Engineer: The surface this antibody Fv covers is mostly strands and loops, with hydrophobic patches among charged side chains. It belongs to lactoylglutathione lyase from Pseudomonadota.

Target: METNSDKPRVLSYGHALFMVEDLEKSVKFYTEKLGFVVRPAKPLADGRTFAAFEQGIALVAGRKPDHRQIDHVAFEVNDVRAMRDRLKKDGVPFFTDLHDGPYGLTIYIADLDGLKVELYQPGLKAEAASI

Starting Fv: VH: EVQLVQSGAEVKKPGASVKVSCKASGYTFTFSSIHWVRQAPGQGLEWIGYISGRHGFATYRRKFQGRVTMTADTSTSTVYMELSSLRSEDTAVYYCARVDPFLGLFPFDYWGQGTLVTVSS VL: DVQVTQSPSSLSASVGDRVTITCRSSQSLYENGVILLMSWYLHKPGKAPQLLIYEQSYRASGVPDRFSGSGSGTDFTLTISSLQPEDFATYYCQQNVEMEYTFGQGTKVEIK

Predicted starting complex, target first:
Amino acid sequence: METNSDKPRVLSYGHALFMVEDLEKSVKFYTEKLGFVVRPAKPLADGRTFAAFEQGIALVAGRKPDHRQIDHVAFEVNDVRAMRDRLKKDGVPFFTDLHDGPYGLTIYIADLDGLKVELYQPGLKAEAASI
Amino acid sequence: EVQLVQSGAEVKKPGASVKVSCKASGYTFTFSSIHWVRQAPGQGLEWIGYISGRHGFATYRRKFQGRVTMTADTSTSTVYMELSSLRSEDTAVYYCARVDPFLGLFPFDYWGQGTLVTVSS
Amino acid sequence: DVQVTQSPSSLSASVGDRVTITCRSSQSLYENGVILLMSWYLHKPGKAPQLLIYEQSYRASGVPDRFSGSGSGTDFTLTISSLQPEDFATYYCQQNVEMEYTFGQGTKVEIK
Repeated sequence: METNSDKPRVLSYGHALFMVEDLEKSVKFYTEKLGFVVRPAKPLADGRTFAAFEQGIALVAGRKPDHRQIDHVAFEVNDVRAMRDRLKKDGVPFFTDLHDGPYGLTIYIADLDGLKVELYQPGLKAEAASI
Repeated sequence: EVQLVQSGAEVKKPGASVKVSCKASGYTFTFSSIHWVRQAPGQGLEWIGYISGRHGFATYRRKFQGRVTMTADTSTSTVYMELSSLRSEDTAVYYCARVDPFLGLFPFDYWGQGTLVTVSS
Repeated sequence: DVQVTQSPSSLSASVGDRVTITCRSSQSLYENGVILLMSWYLHKPGKAPQLLIYEQSYRASGVPDRFSGSGSGTDFTLTISSLQPEDFATYYCQQNVEMEYTFGQGTKVEIK
């Protein structure tokens, strides 16, 4: 029986991305009411703005009433290629295959309730695709 | 504020190559990818492939494998698509389009103005 | 190859009409461990395409509430609840299966 250190696993929480209606008001809520600390963040394009907090959430502007409140949750893994292979074998639903994400080599899967789960490994990049 | 500005129209002979540029501004180039789509006269949209802004990794639709090459220049935030061994059926308007890495699972939210490539003998 | 067939290829309608456009994929919304992602675009001659809907039903920024999308099994729809003068255009669905993209052939919506 292999040890847990030999198998792909989640290492740490990355972040959750919340969709919000009004970014400025939401940033004020989190900083003033909850004491969150804004990390340096670049604005999103096309009238959308983005803010990240040291406490591990990020906000994106432009939520409409019929949008989800949480877009996705993200976790760092020890071996995203091995994780991808195991999750495929186990029949876990995938939104994407391996690709370059902002935080490293990345996949997006669905949990049992359809929540997007981002799994990434820093310091890797996608290999050339065969198709 | 996001803008994708493409190079101008080109006229080419069969067998030649064409290289279309797409200069990006208004966002962090290395966080995103640029996709290429074409539309031949009287036809619909056809996806060609994409290139990552971070490392220049590119993926091409099988139909174009071997004839298309995409490159990125991070210092100028510019992507290039080169199509070789041109045929008359490659006559089309070629679009670049951006994927926003922070929203959705990768629809094309901003498009360049298009570049007409005409292949005629 | 995964294919997508869009219907109708064209339709004529008046301002105020309800319009429904359908894309049928050779693959269902969830098949073989892969979730299909459907987007919809509006395209006018001489203009770049404009994103309307992503992830089957989410409206893009700036897209009015009269546009809605849905998907079930192999069938995905775009509905315009009350057609406006600016909505006469060609509409394309776009399926994305593990980052491989295929457009429908388009639906031209014309003034009656």

Analyst: The structures are models, so read every effect on binding as a prediction, not a measurement. Numbering is sequential along each chain, with binder residues marked VH or VL and the rest belonging to the target.

Engineer: What does VL Y58H do in CDR-L2?

Analyst: It is predicted to diminish binding. The tyrosine rests against target H67 and R68 and hydrogen-bonds to R68. The smaller histidine may not span that site, though its placement is uncertain. The starting design remains the template, meaning the best design so far.

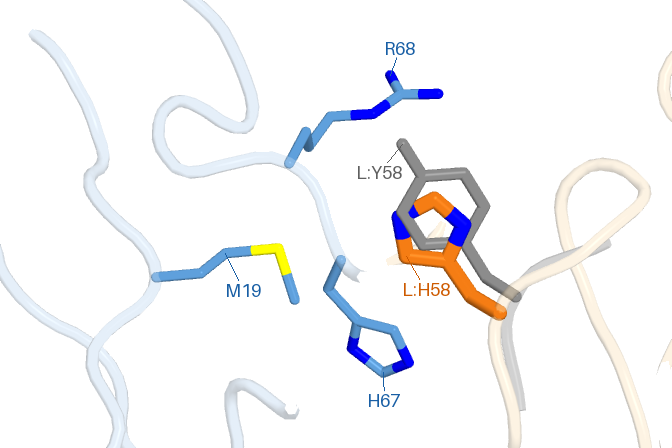
VL Y58H near target H67 and R68, with the old side chain gray, the new one orange and target residues blue. The close-ups each come from a single predicted structure, whose polar contacts are dashed; a bond that most other predictions lack is treated as absent in the text.

Engineer: And VL E55S, in the same loop?

Analyst: The modelled interaction gets much weaker. Glutamate forms salt bridges with target R68 and K116, despite lying near the acidic D71. Serine cannot be placed reliably, but a short, neutral side chain presumably forfeits both bridges.

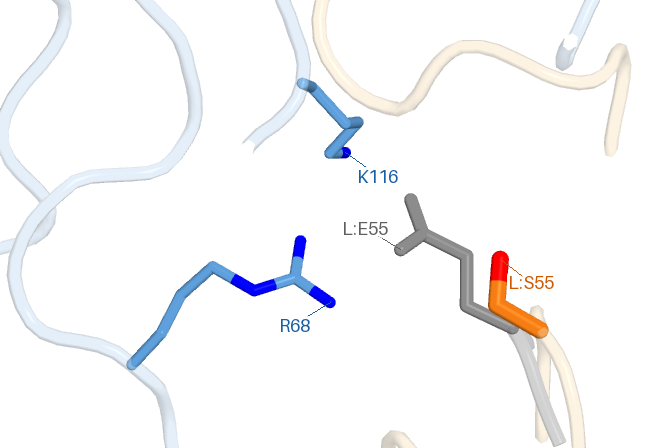
VL E55S, overlaid on the earlier design's pose, with target R68 and K116.

Engineer: How does VH F57T fare in CDR-H2?

Analyst: It is predicted to boost binding greatly, and this variant becomes the template. Both side chains lie along A126, E127 and A128 in the target's tail, but threonine adds a hydrogen bond to the A126 backbone. VH A58 and VH Y60 also gain backbone bonds with A129, while VH W47 meets I131. A small, strand-favoring residue probably lets the tail settle alongside VH.

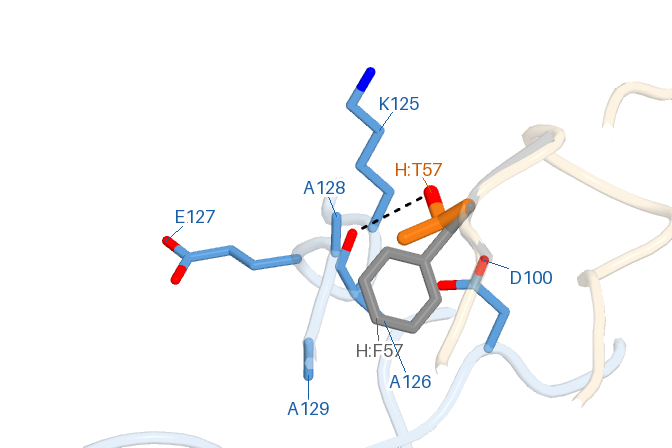
VH F57T with target D100 and K125 through A129.

Engineer: What about VH R54T in CDR-H2 with VL Y58W?

Analyst: Predicted binding is about the same, so the template stays. Arginine touches target P102 and bonds to the G101 backbone, whereas threonine only grazes that loop. Tryptophan covers D66, H67 and R68 without tyrosine's hydrogen bond. A large ring may suffice there, or the substitutions may offset each other.

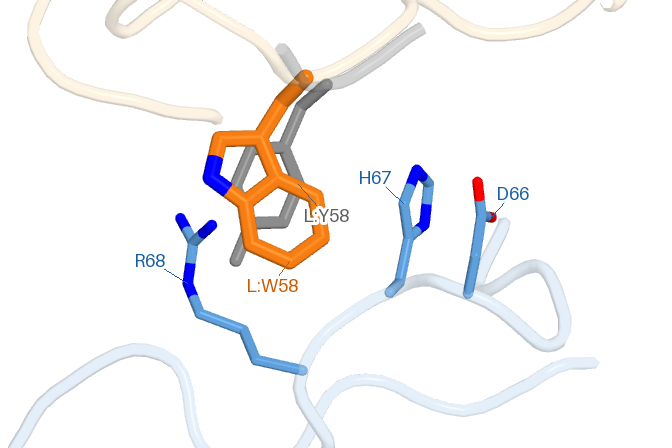
VL Y58W beside target D66, H67 and R68.

Engineer: What happens with VL E100T in CDR-L3?

Analyst: The modelled interaction gets stronger, and the substitution is carried forward. Either residue touches target I131, and VH R62 loses a backbone bond to it, so the contacts don't explain the gain. Perhaps a neutral side chain better suits the hydrophobic residue ending the chain.

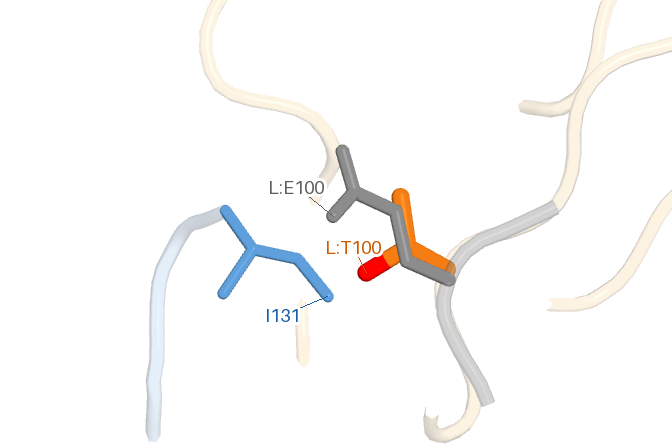
VL E100T next to target I131.

Engineer: Suppose CDR-L1 takes VL Y30T and VL I35L.

Analyst: That pair is predicted to diminish binding sharply. Tyrosine leans on target P93, while threonine finds no lasting partner. Leucine keeps isoleucine's contacts with P93, F94 and F95 but loses the backbone bond to F94. Isoleucine's branching near the backbone may favor the extended shape that bond needs, though either substitution could be responsible.

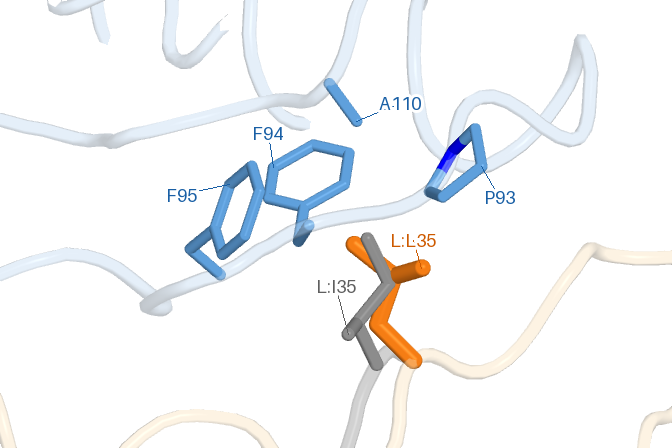
VL I35L against target P93, F94 and F95.

Engineer: And VH P101L with VH L105Q, in CDR-H3?

Analyst: Together they are predicted to boost binding, and both enter the template. Leucine sits against target P102, which proline hardly reaches. Glutamine trades a nonpolar contact with Y108 for a hydrogen bond to D71, whose carboxylate suits an amide donor. VH F102 also gains contacts with target L17 and A58. The credit can't be divided.

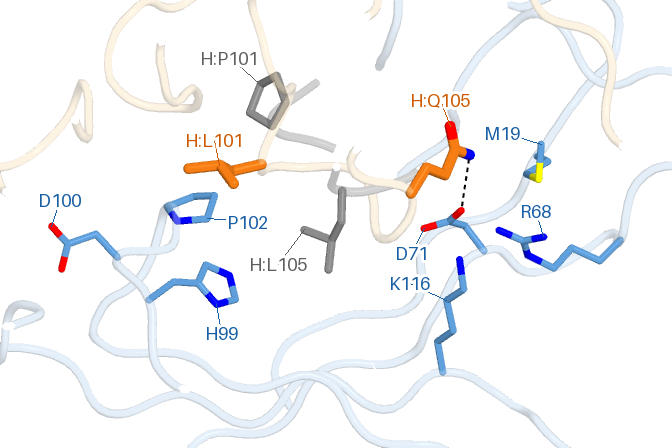
VH P101L and VH L105Q with target residues including D71, P102 and K116.

Engineer: What if VH F31S in CDR-H1 accompanies the reversal VH Q105L?

Analyst: The modelled interaction gets weaker. Serine gives up phenylalanine's contacts with target F50 and P102. Leucine touches F95, Y108 and K116, but the hydrogen bonds to D71 from glutamine and the VH G104 backbone disappear. Lost aromatic packing and lost polar pairing are both plausible causes.

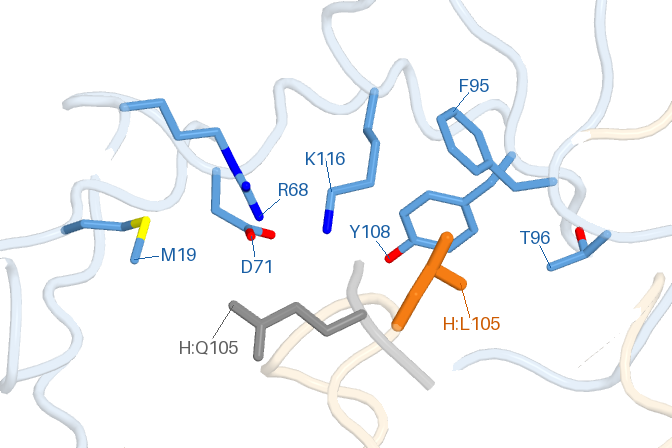
VH Q105L among target D71, F95, Y108 and K116.

Engineer: How about VH L101N plus VH L103F?

Analyst: This variant is predicted to diminish binding. Asparagine exchanges packing against target P102 for a bond to the D100 backbone. Phenylalanine keeps the V60 contact and adds L17 and L44, but VH F102 leaves target A58 and VH G104 loses its D71 bond. The added contacts may come at the expense of the loop's fit.

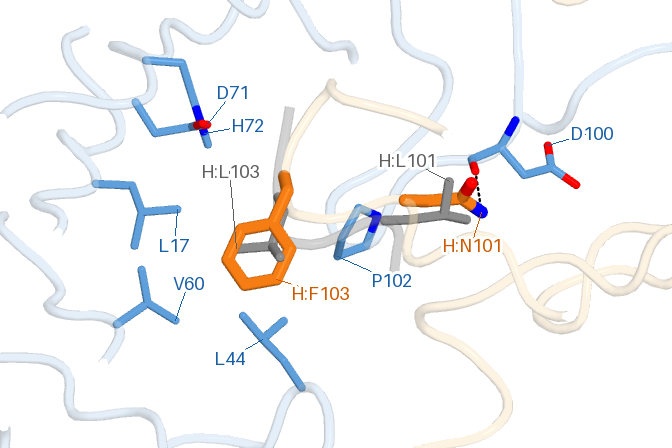
VH L101N and VH L103F with target L17, L44, V60, D100 and P102.

Engineer: What does VL E98G do in CDR-L3?

Analyst: The modelled interaction holds roughly steady, and the template keeps glutamate. That side chain forms a salt bridge with target K88 and touches T96 and D97, while glycine only brushes the area. Repulsion from the acidic D97 may cancel the bridge's benefit.

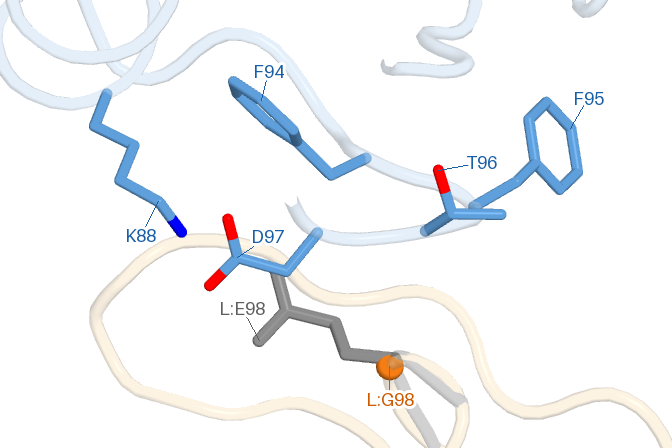
VL E98G near target K88, T96 and D97.

Engineer: And VH H55Y in CDR-H2?

Analyst: Predicted binding hardly moves, so histidine stays. Both rings lie against target D100 and K125, which suggests they do the same job, although some contacts shift elsewhere.

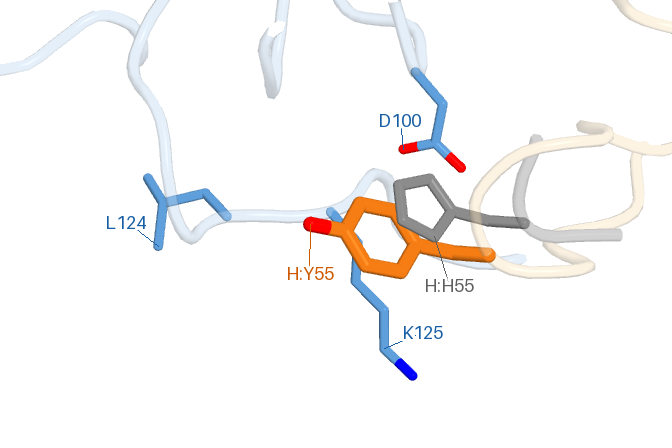
VH H55Y with target D100, L124 and K125.

Engineer: What comes of VH T59Y in CDR-H2 with VL G33F in CDR-L1?

Analyst: The modelled interaction gets weaker. Tyrosine touches target A129 and I131 as threonine does, but neighboring VH Y60 loses its backbone bond to A129. Phenylalanine retains glycine's backbone bond to F94 and adds contact with G91. Bulk beside the tail may disturb its pairing, though neither substitution is isolated.

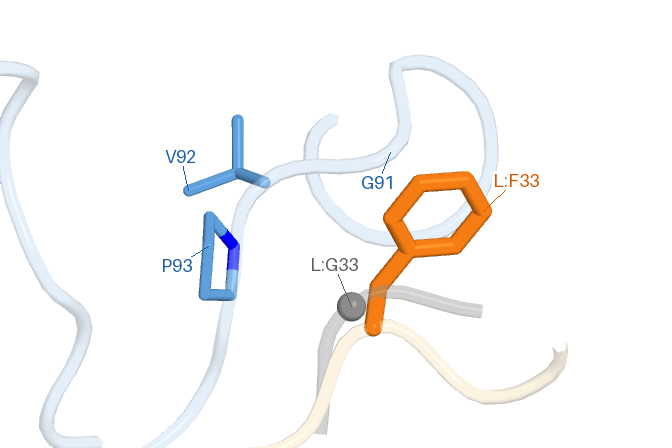
VL G33F beside target G91, V92 and P93.

Engineer: And VL G33V alone?

Analyst: Predicted binding is essentially unchanged, and glycine stays. Valine skims target G91, P93 and F94 without the backbone bond, while VL Y58 gains one to the R68 backbone. The VH G104 bond to D71 vanishes here and with VH H55Y, so losing it need not be costly.

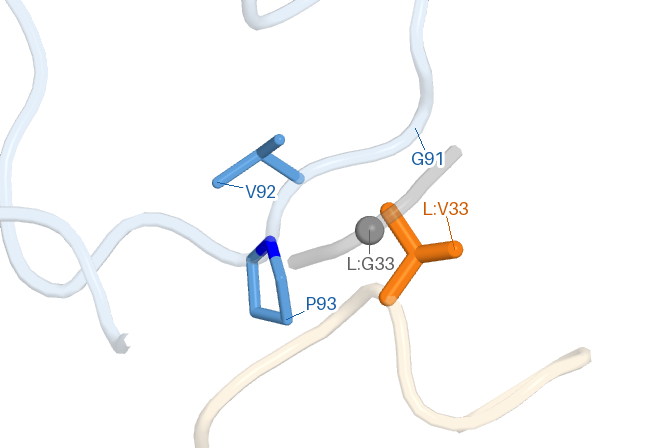
VL G33V beside target G91, V92 and P93.

Engineer: How do VH F106M in CDR-H3 and VL V34I in CDR-L1 fare?

Analyst: They are predicted to diminish binding. Methionine meets target T96 and Y108 just as phenylalanine does, and VL position 34 stays peripheral. However, VH L101 loses P102, and VH F102 moves from L17 and A58 to P102. The rigid ring may help brace CDR-H3.

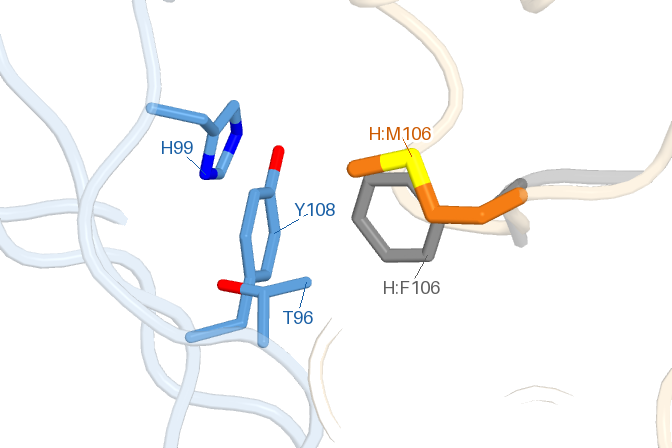
VH F106M with target T96, H99 and Y108.

Engineer: What about VH L101K with VL L37V in CDR-L1?

Analyst: The modelled interaction gets weaker. Lysine leaves target P102 to touch H99 and bond to the D100 backbone, while the shorter valine nearly loses leucine's contact with F95. As with asparagine at VH 101, a polar bond may be a poor exchange for nonpolar packing, but both variants carry a second substitution.

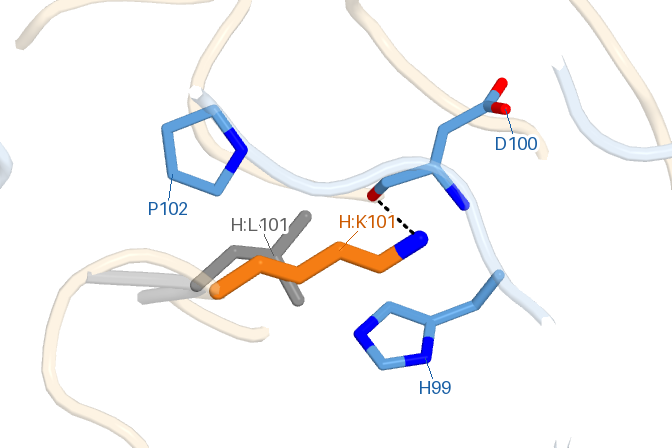
VH L101K near target H99, D100 and P102.

Engineer: And VH R54M with VH F102R?

Analyst: The pair is predicted to boost binding and joins the template. Methionine keeps the contact with target P102 but drops a bond to its backbone. At VH 102, arginine gives up L17, A58 and Y103, keeps F50 and forms a salt bridge with D46. Its long stem and charged tip seem suited to an aromatic patch beside an acid, although VH D100 now lies near that acid too. Either substitution could supply the gain.

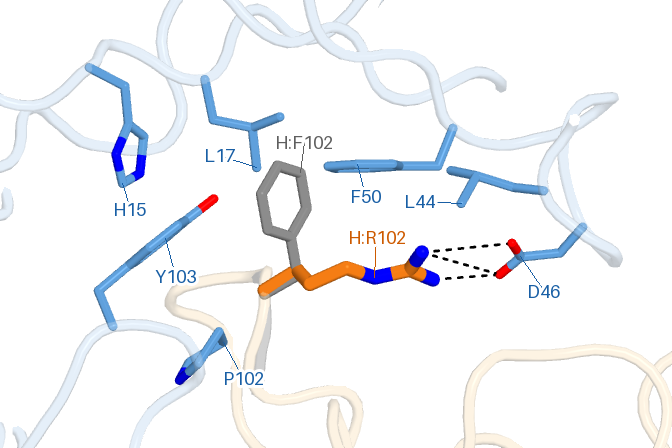
VH F102R among target L17, D46, F50 and Y103.

Engineer: Which design comes out best overall?

Analyst: The one carrying VH R54M, F57T, P101L, F102R and L105Q with VL E100T. Its modelled interaction is much stronger than the starting design's, and its interface is predicted with confidence.

Final Fv: VH: EVQLVQSGAEVKKPGASVKVSCKASGYTFTFSSIHWVRQAPGQGLEWIGYISGMHGTATYRRKFQGRVTMTADTSTSTVYMELSSLRSEDTAVYYCARVDLRLGQFPFDYWGQGTLVTVSS VL: DVQVTQSPSSLSASVGDRVTITCRSSQSLYENGVILLMSWYLHKPGKAPQLLIYEQSYRASGVPDRFSGSGSGTDFTLTISSLQPEDFATYYCQQNVEMTYTFGQGTKVEIK

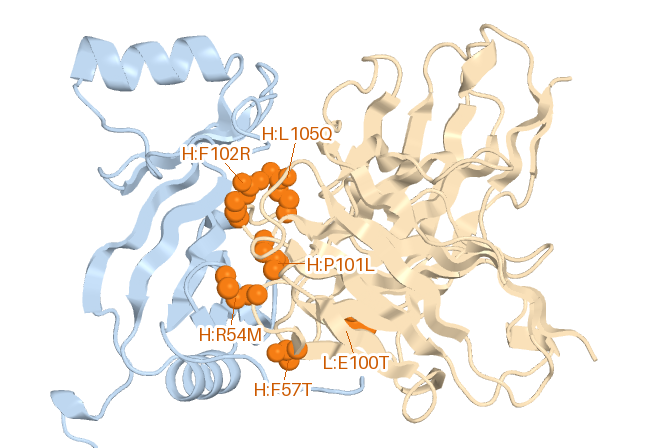
The final complex, with the target pale blue, the binder pale orange and side chains that differ from the start as orange spheres.

Engineer: So what does this target want from a binder?

Analyst: The predictions most clearly favor an acid at VL 55 facing target R68 and K116, and small, neutral threonines at VH 57 and VL 100 along the tail. A large aromatic at VL 58 also appears to suit H67 and R68.

With less certainty, because the substitutions come in pairs, they favor nonpolar residues at VH 31 and VH 101 against P102, glutamine at VH 105 toward D71, and phenylalanine at VH 106 against Y108. The same goes for arginine at VH 102 near D46, alongside methionine at VH 54, and for keeping VL Y30, VL I35 and VL L37 by the stretch from P93 to F95. VH 55, VL 33 and VL 98 tolerate some change.

The models argue against removing the charge at VL 55, crowding the target's tail, or shortening the side chains that reach its hydrophobic patches.